A tryptophan on one of the target's loops marks the edge of this site, beside a stretch of strands bearing aromatic and methionine side chains. The target is a VOC family protein from Berkelbacteria bacterium, and the binder is a 63-residue minibinder with two helices.

Target sequence: MDSIVHFEIPVNVPKEAKKFYNEVFGWNISQWGQQEYWMAVTTEVDEQSQRPKNPGAINGGIFKREGVFKGPIVTIAVADIETALSKIEVAGGKKVRGKEPVGEMGWTAYFEDNQGNLMGLWQSKA

Starting binder: SKEEKEARLKELRERAERILEDKEEMKKFMKAKGKSDDAINYKAEMFMYHYAHVKLLIQQAEQ

Co-folded model of the target and the binder:
């Protein structure tokens, strides 16, 4: 069973979107540097690891709407991206971007499910 | 146009490099503040989601 570990929400006006999610849902939305991508902390985090404390809760990103990222996207953690992409293709989905390293942390990929939704995959190095 | 495509790719590639630089700056800052490896690694993962996002934009722009 493979879990959702991250979400990303495209926004047109970042200042207004940050205010909306903070005021309505209490999200802590912050940015490192000047990139138009913000971390969205949606739940209480463990002080040591900074990961969500609550089972099933996830944190995510908010970003300036651009390109193929038309709507919210979720990222599913898998043990092996190549295996997942093969299963996706057999099940009627489509690889959008194959397995690619992301620094030393692991690998990512993108797929379109059999419903036309853009989705992410994450495989941690460990 | 070709000129617009090339300018787009240049901007995206620069953005991707900046994300990696920002991640390293963040790691140094957190380490200096005494944050745990787990917290640093988790924050670095958040940067890598952003990096992956930009890499997909580059792939699409190249097509």
């Amino acid at each position: 069973m493979d879990s959702i570990v991250h979400f990303e929400i495209p926004v047109n006006v970042p200042k207004e979107a940050k205010k909306f999610y903070n005021e309505v849902f209490g999200w802590n939305i912050s940015q490192w540097g000047q990139q138009e991508y913000w971390m969205a902390v949606t739940t209480e985090v463990d002080e040591q690891s900074q990961r969500p404390k609550n089972p099933g809760a996830i944190n995510g990103g908010i970003f300036k709407r651009e390109g193929v990222f038309k709507g919210p996207i979720v990222t599913i953690a898998v043990a092996d991206i190549e295996t997942a992409l093969s299963k996706i293709e057999v099940a009627g989905g489509k690889k959008v971007r194959g397995k690619e390293p992301v620094g030393e942390m692991g690998w990512t990929a993108y797929f379109e499910d059999n419903q036309g939704n853009l989705m992410g995959l994450w495989q941690s190095k460990a | 146009s070709k000129e617009e495509k090339e300018a787009r790719l240049k901007e995206l590639r620069e953005r991707a490099e900046r994300i990696l630089e920002d991640k390293e700056e963040m790691k140094k800052f957190m380490k200096a503040k005494g944050k745990s490896d787990d917290a640093i690694n988790y924050k670095a993962e958040m940067f890598m989601y952003h990096y992956a996002h930009v890499k997909l934009l580059i792939q699409q722009a190249e097509q």

All structures and binding changes here are computed, not measured. Each step mutates the parent sequence, the binder's best version so far.

Q: With L to G at position 56 and Q to I at position 59, is the binder predicted to bind less or more avidly than the parent sequence?

A: Far less avidly, with no reliable placement on the target. In the parent, helix 2 rests L56 against target V68, F69, R97, Y110 and L118, while Q59 hydrogen-bonds to target R97 and the V96 backbone. Glycine cannot fill that space and isoleucine's side chain cannot hydrogen-bond, so either could be responsible.

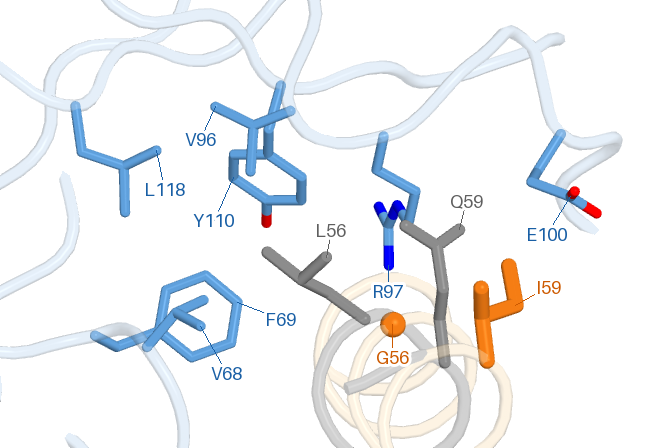
L to G at 56 and Q to I at 59 near target F69, R97 and Y110, with old side chains gray, new ones orange and target residues blue. The close-ups each come from a single predicted structure, whose polar contacts are dashed; the text goes by what most predictions agree on, which may be fewer bonds.

Q: Do R to W at position 18 and Y to F at position 49 improve complementarity?

A: No, predicted binding is about the same. Either residue at helix 1 position 18 only grazes target Q35. On helix 2, F49 keeps tyrosine's contacts with target H6, T75 and W122.

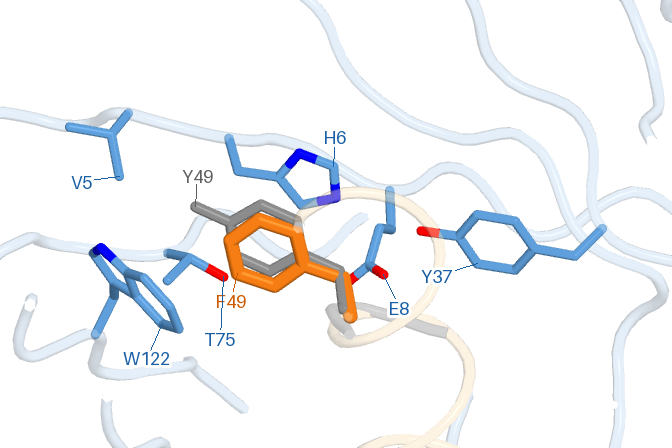
Y to F at 49 beside target H6, T75 and W122.

Q: Does Y to F at position 49 alone disrupt association?

A: No, modelled association is essentially unaffected. The ring meets the same three target residues, suggesting that the hydroxyl adds little.

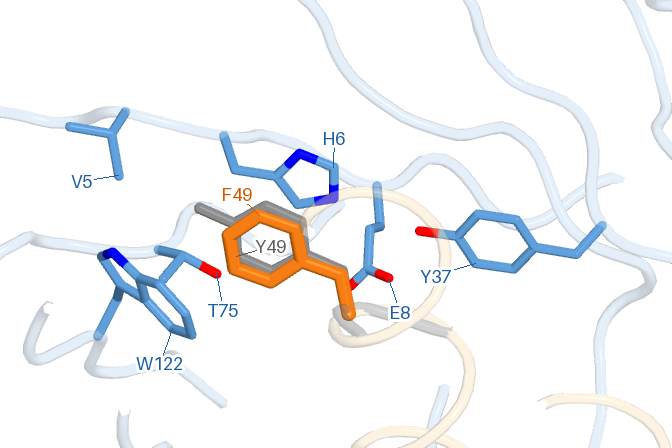
Y to F at 49 among target H6, E8, T75 and W122.

Q: Do K to E at position 55, L to F at position 57 and Q to R at position 59 reduce affinity?

A: Yes, predicted affinity falls sharply, and the binding arrangement is uncertain. E55 should relieve repulsion from target R97, but R59 puts a positive charge where glutamine hydrogen-bonded to that arginine. F57 may also crowd target E66 and F69, which leucine touched. The causes cannot be separated.

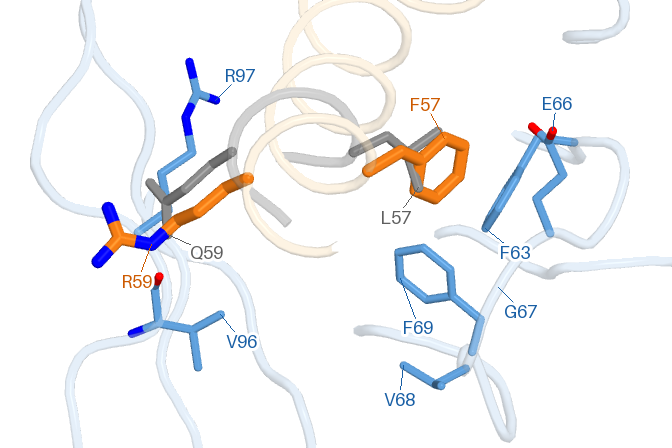
L to F at 57 and Q to R at 59 near target E66, F69 and R97.

Q: With A to L at position 52, L to F at position 56 and Q to N at position 60, is binding less or more avid?

A: Less avid, in the prediction. L52 keeps target T108 but trades Y110 for E100. F56 keeps target V68 and F69 and gains V96, but loses R97, Y110 and L118, while the shorter N60 scarcely reaches V68. The added bulk may keep helix 2 from settling against Y110.

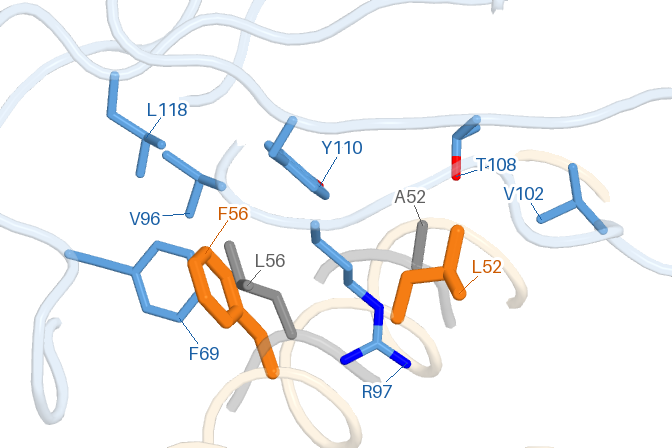
A to L at 52 and L to F at 56 near target F69, T108 and Y110.

Q: Do M to E at position 26, A to H at position 39 and H to I at position 50 improve complementarity?

A: No, computed binding worsens. H39 exchanges packing on target S49 for a backbone hydrogen bond with Q48, and I50 adds target W32 to its contacts. However, E26 gives up methionine's packing on W32, as do binder D22 and F29. Losing helix 1's cover over this tryptophan may outweigh the gains.

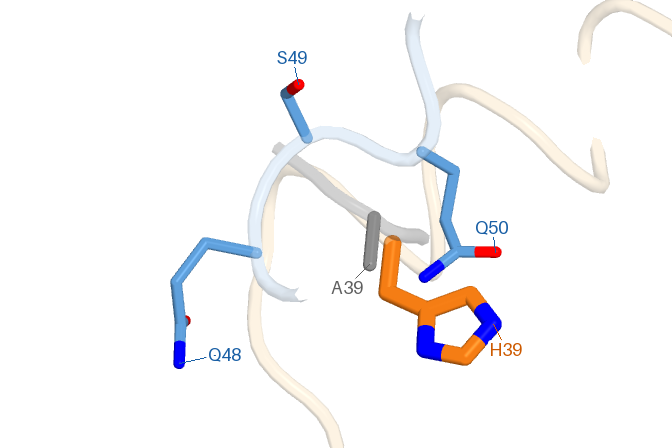
A to H at 39 beside target Q48, S49 and Q50.

Q: Do E to L at position 45, M to Q at position 46 and L to K at position 56 disrupt association?

A: Yes, predicted association is severely disrupted, leaving no trustworthy arrangement. L45 cannot form glutamate's salt bridge with target R51. Q46 is more polar than the methionine lying against target H6 and M39, and K56 brings charge to a largely hydrophobic patch beside target R97. Any of these could hurt.

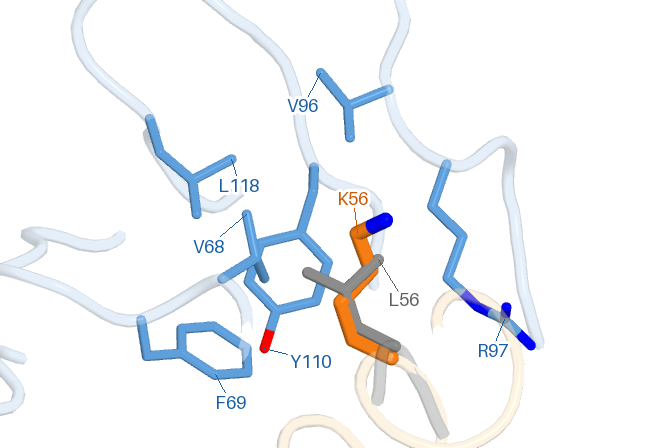
L to K at 56 near target F69, R97 and L118.

Q: Do Y to H at position 49 and K to M at position 55 reduce affinity?

A: No, they raise predicted affinity, and both enter the parent sequence. The smaller ring of H49 retains target H6, T75 and W122, while M55 removes a positive charge near target R97 and only brushes it. Binder E45 and M46 also gain target M105 and G60, respectively. Relieved repulsion is plausible, but neither mutation is tested alone.

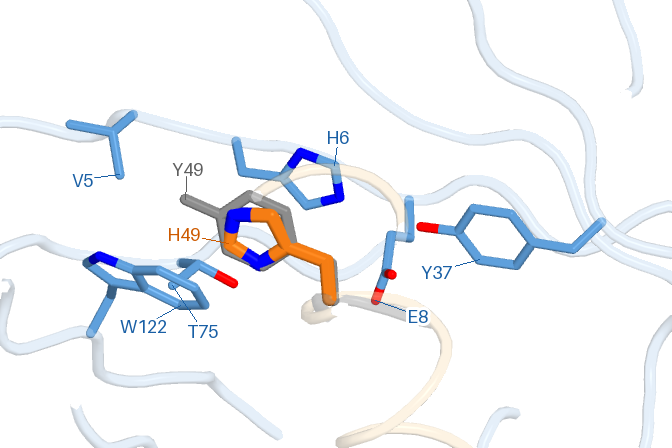
Y to H at 49 beside target H6, T75 and W122.

Q: With D to E at position 22 and Y to H at position 42, is binding less or more avid?

A: About equally avid, as modelled, so neither is kept. The longer E22 trades packing on target W32 for G33, Q35 and a hydrogen bond to the Q34 backbone. H42 hydrogen-bonds to the target's Q50 backbone but loses R51 and N59. Gains and losses may cancel.

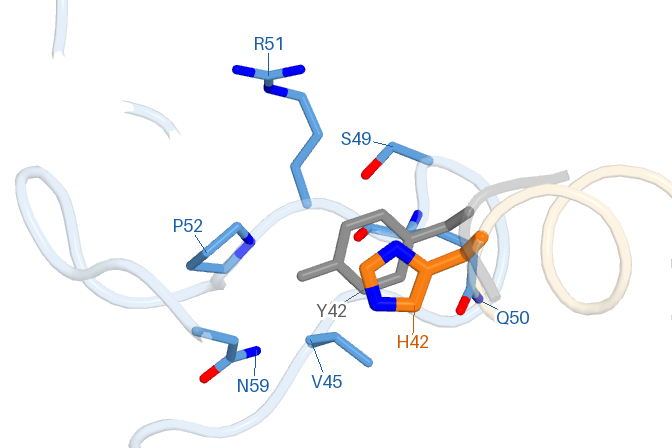
Y to H at 42 near target Q50, R51 and N59.

Q: Does K to Y at position 35 improve complementarity?

A: No, predicted binding barely changes. This loop lysine has no lasting target contact. Tyrosine hydrogen-bonds to target E47 and touches Q50, but binder S36 loses its bond to the target's Q48 backbone, perhaps an even trade.

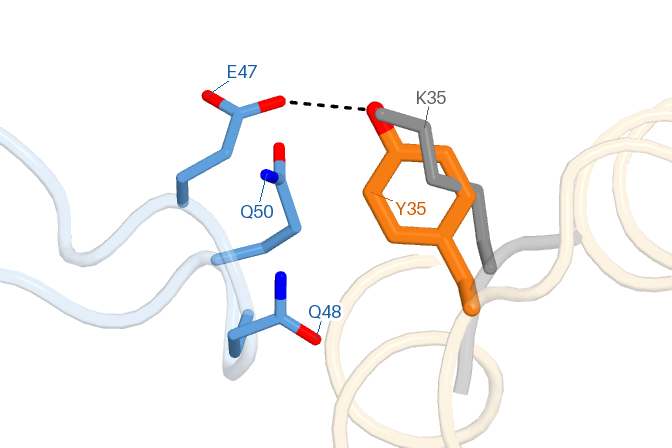
K to Y at 35 near target E47, Q48 and Q50.

Q: Do D to E at position 22, K to Y at position 43 and M to Y at position 48 disrupt association?

A: No, computed association is promoted, and all three join the parent sequence. E22 again reaches target G33, Q34 and Q35. Y43 keeps target M39 and adds packing and a hydrogen bond with Q50, while Y48 adds target G103 to V102, M105 and W122. The broad rings probably cover more surface, though the credit belongs to the set.

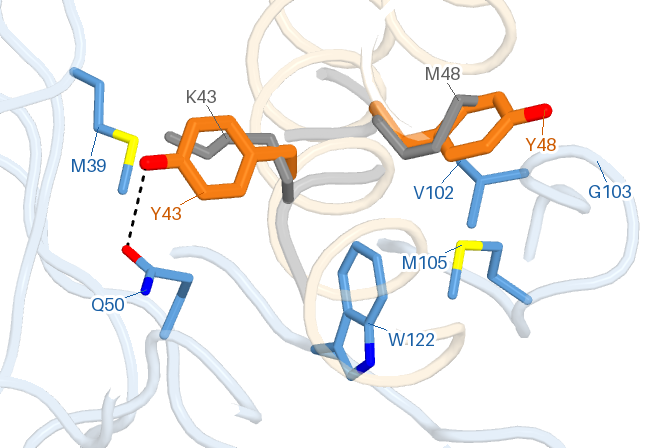
K to Y at 43 and M to Y at 48 near target M39, Q50, M105 and W122.

Q: Do Y to H at position 42 and L to V at position 56 reduce affinity?

A: Yes, predicted affinity drops steeply. H42 keeps only target Q50, losing M39, R51 and N59. The shorter V56 loses target V68, V96 and L118, and binder E22's hydrogen bonds to the target's W32 loop also disappear. H42 was tolerated in an earlier combination, so valine is the likelier, though unproven, cause.

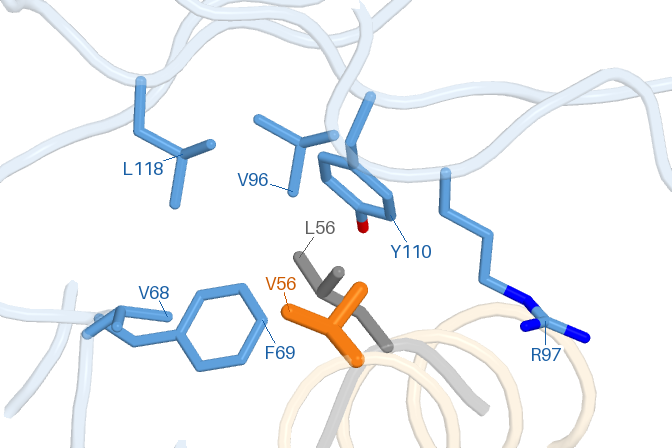
L to V at 56 near target V68, V96 and L118.

Q: With H to M at position 53, is binding less or more avid?

A: More avid, in the prediction, and M53 enters the parent sequence. It gives up histidine's hydrogen bond to target E8 but still touches E8, F63 and F69, keeps a backbone bond to Y110, and adds Y37. A flexible, nonpolar side chain apparently suits this aromatic pocket better.

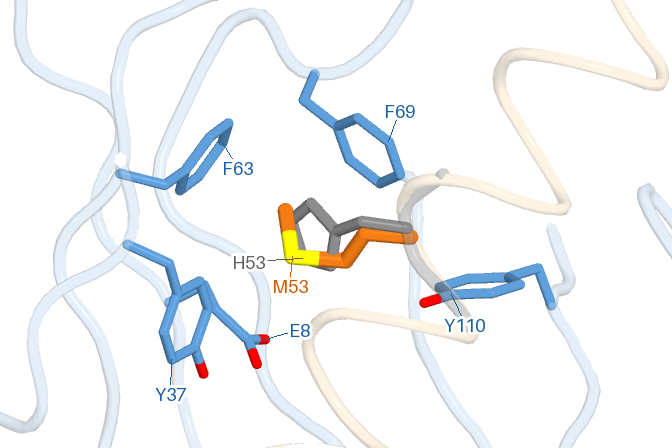
H to M at 53 among target E8, Y37, F63, F69 and Y110.

Q: Do E to D at position 22 and L to M at position 56 improve complementarity?

A: No, modelled binding worsens. D22 engages target W32 but no longer reaches G33 or Q34. M56 retains all of leucine's partners except target L118. Either loss of reach could contribute.

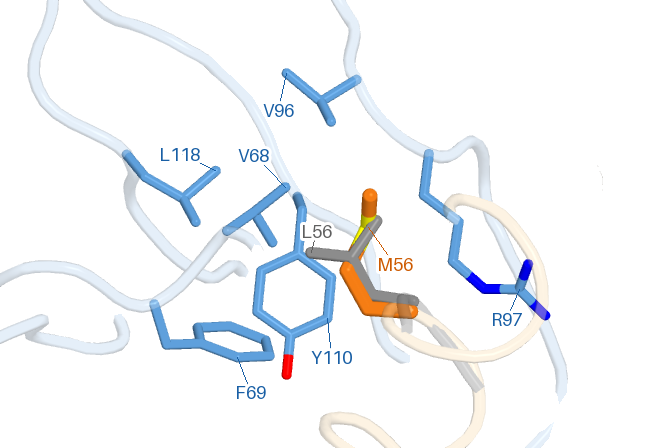
L to M at 56 near target F69, Y110 and L118.

Q: Does Y to P at position 48 disrupt association?

A: Yes, predicted association is greatly weakened. Proline still touches target V102, M105 and W122, losing only G103, which hardly explains so large a drop. Lacking a backbone NH, it probably distorts helix 2, consistent with binder N41 losing target M105 and A39 losing Q50.

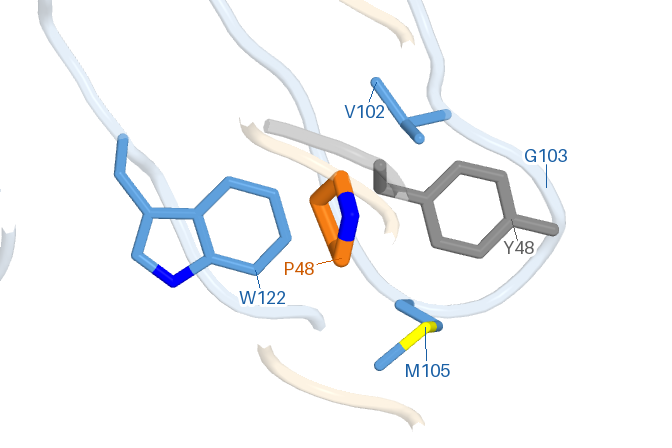
Y to P at 48 beside target V102, G103, M105 and W122.

Q: Does A to I at position 44 reduce affinity?

A: No, computed affinity stays about level, and alanine is retained. Both residues touch only target M105, so the bulk finds no new partner, while binder Y43 loses its hydrogen bond to target Q50.

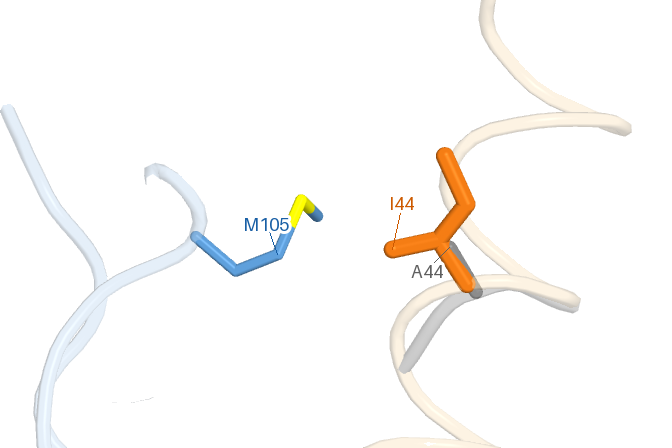
A to I at 44 beside target M105.

The best design carries E22, Y43, Y48, H49, M53 and M55. It has a confidently modelled interface and is predicted to bind far better than the start.

Final binder: SKEEKEARLKELRERAERILEEKEEMKKFMKAKGKSDDAINYYAEMFYHHYAMVMLLIQQAEQ

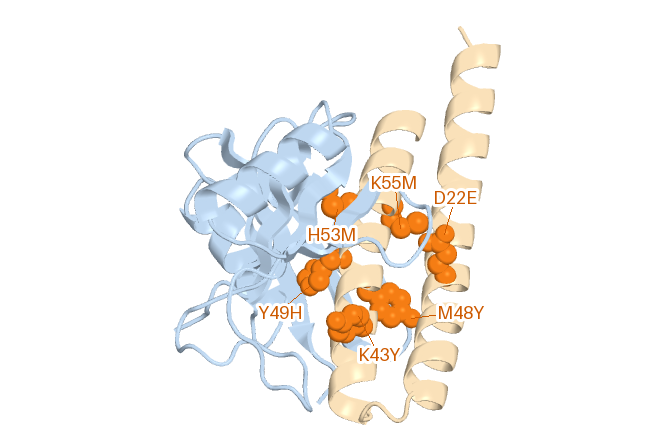
The final complex, with the target pale blue, the binder pale orange and side chains differing from the start as orange spheres.

The predictions favor an unbroken helix 2 with well-fitted nonpolar side chains: methionine at 53 among the target's aromatic rings, and leucine at 56 against target F69, Y110 and L118. Every variant replacing L56 fares worse, although each includes other mutations. As parts of combinations, the predictions also favor tyrosines at 43 and 48, histidine at 49, a neutral residue at 55 and glutamate at 22.

Binder M26 on target W32, E45 paired with target R51, and Q59 bonded to target R97 seem worth preserving, while positions 35 and 44 tolerate larger side chains without predicted gain. The predictions argue against proline at 48 and, less directly, against bulk at 52 and positive charge near target R97.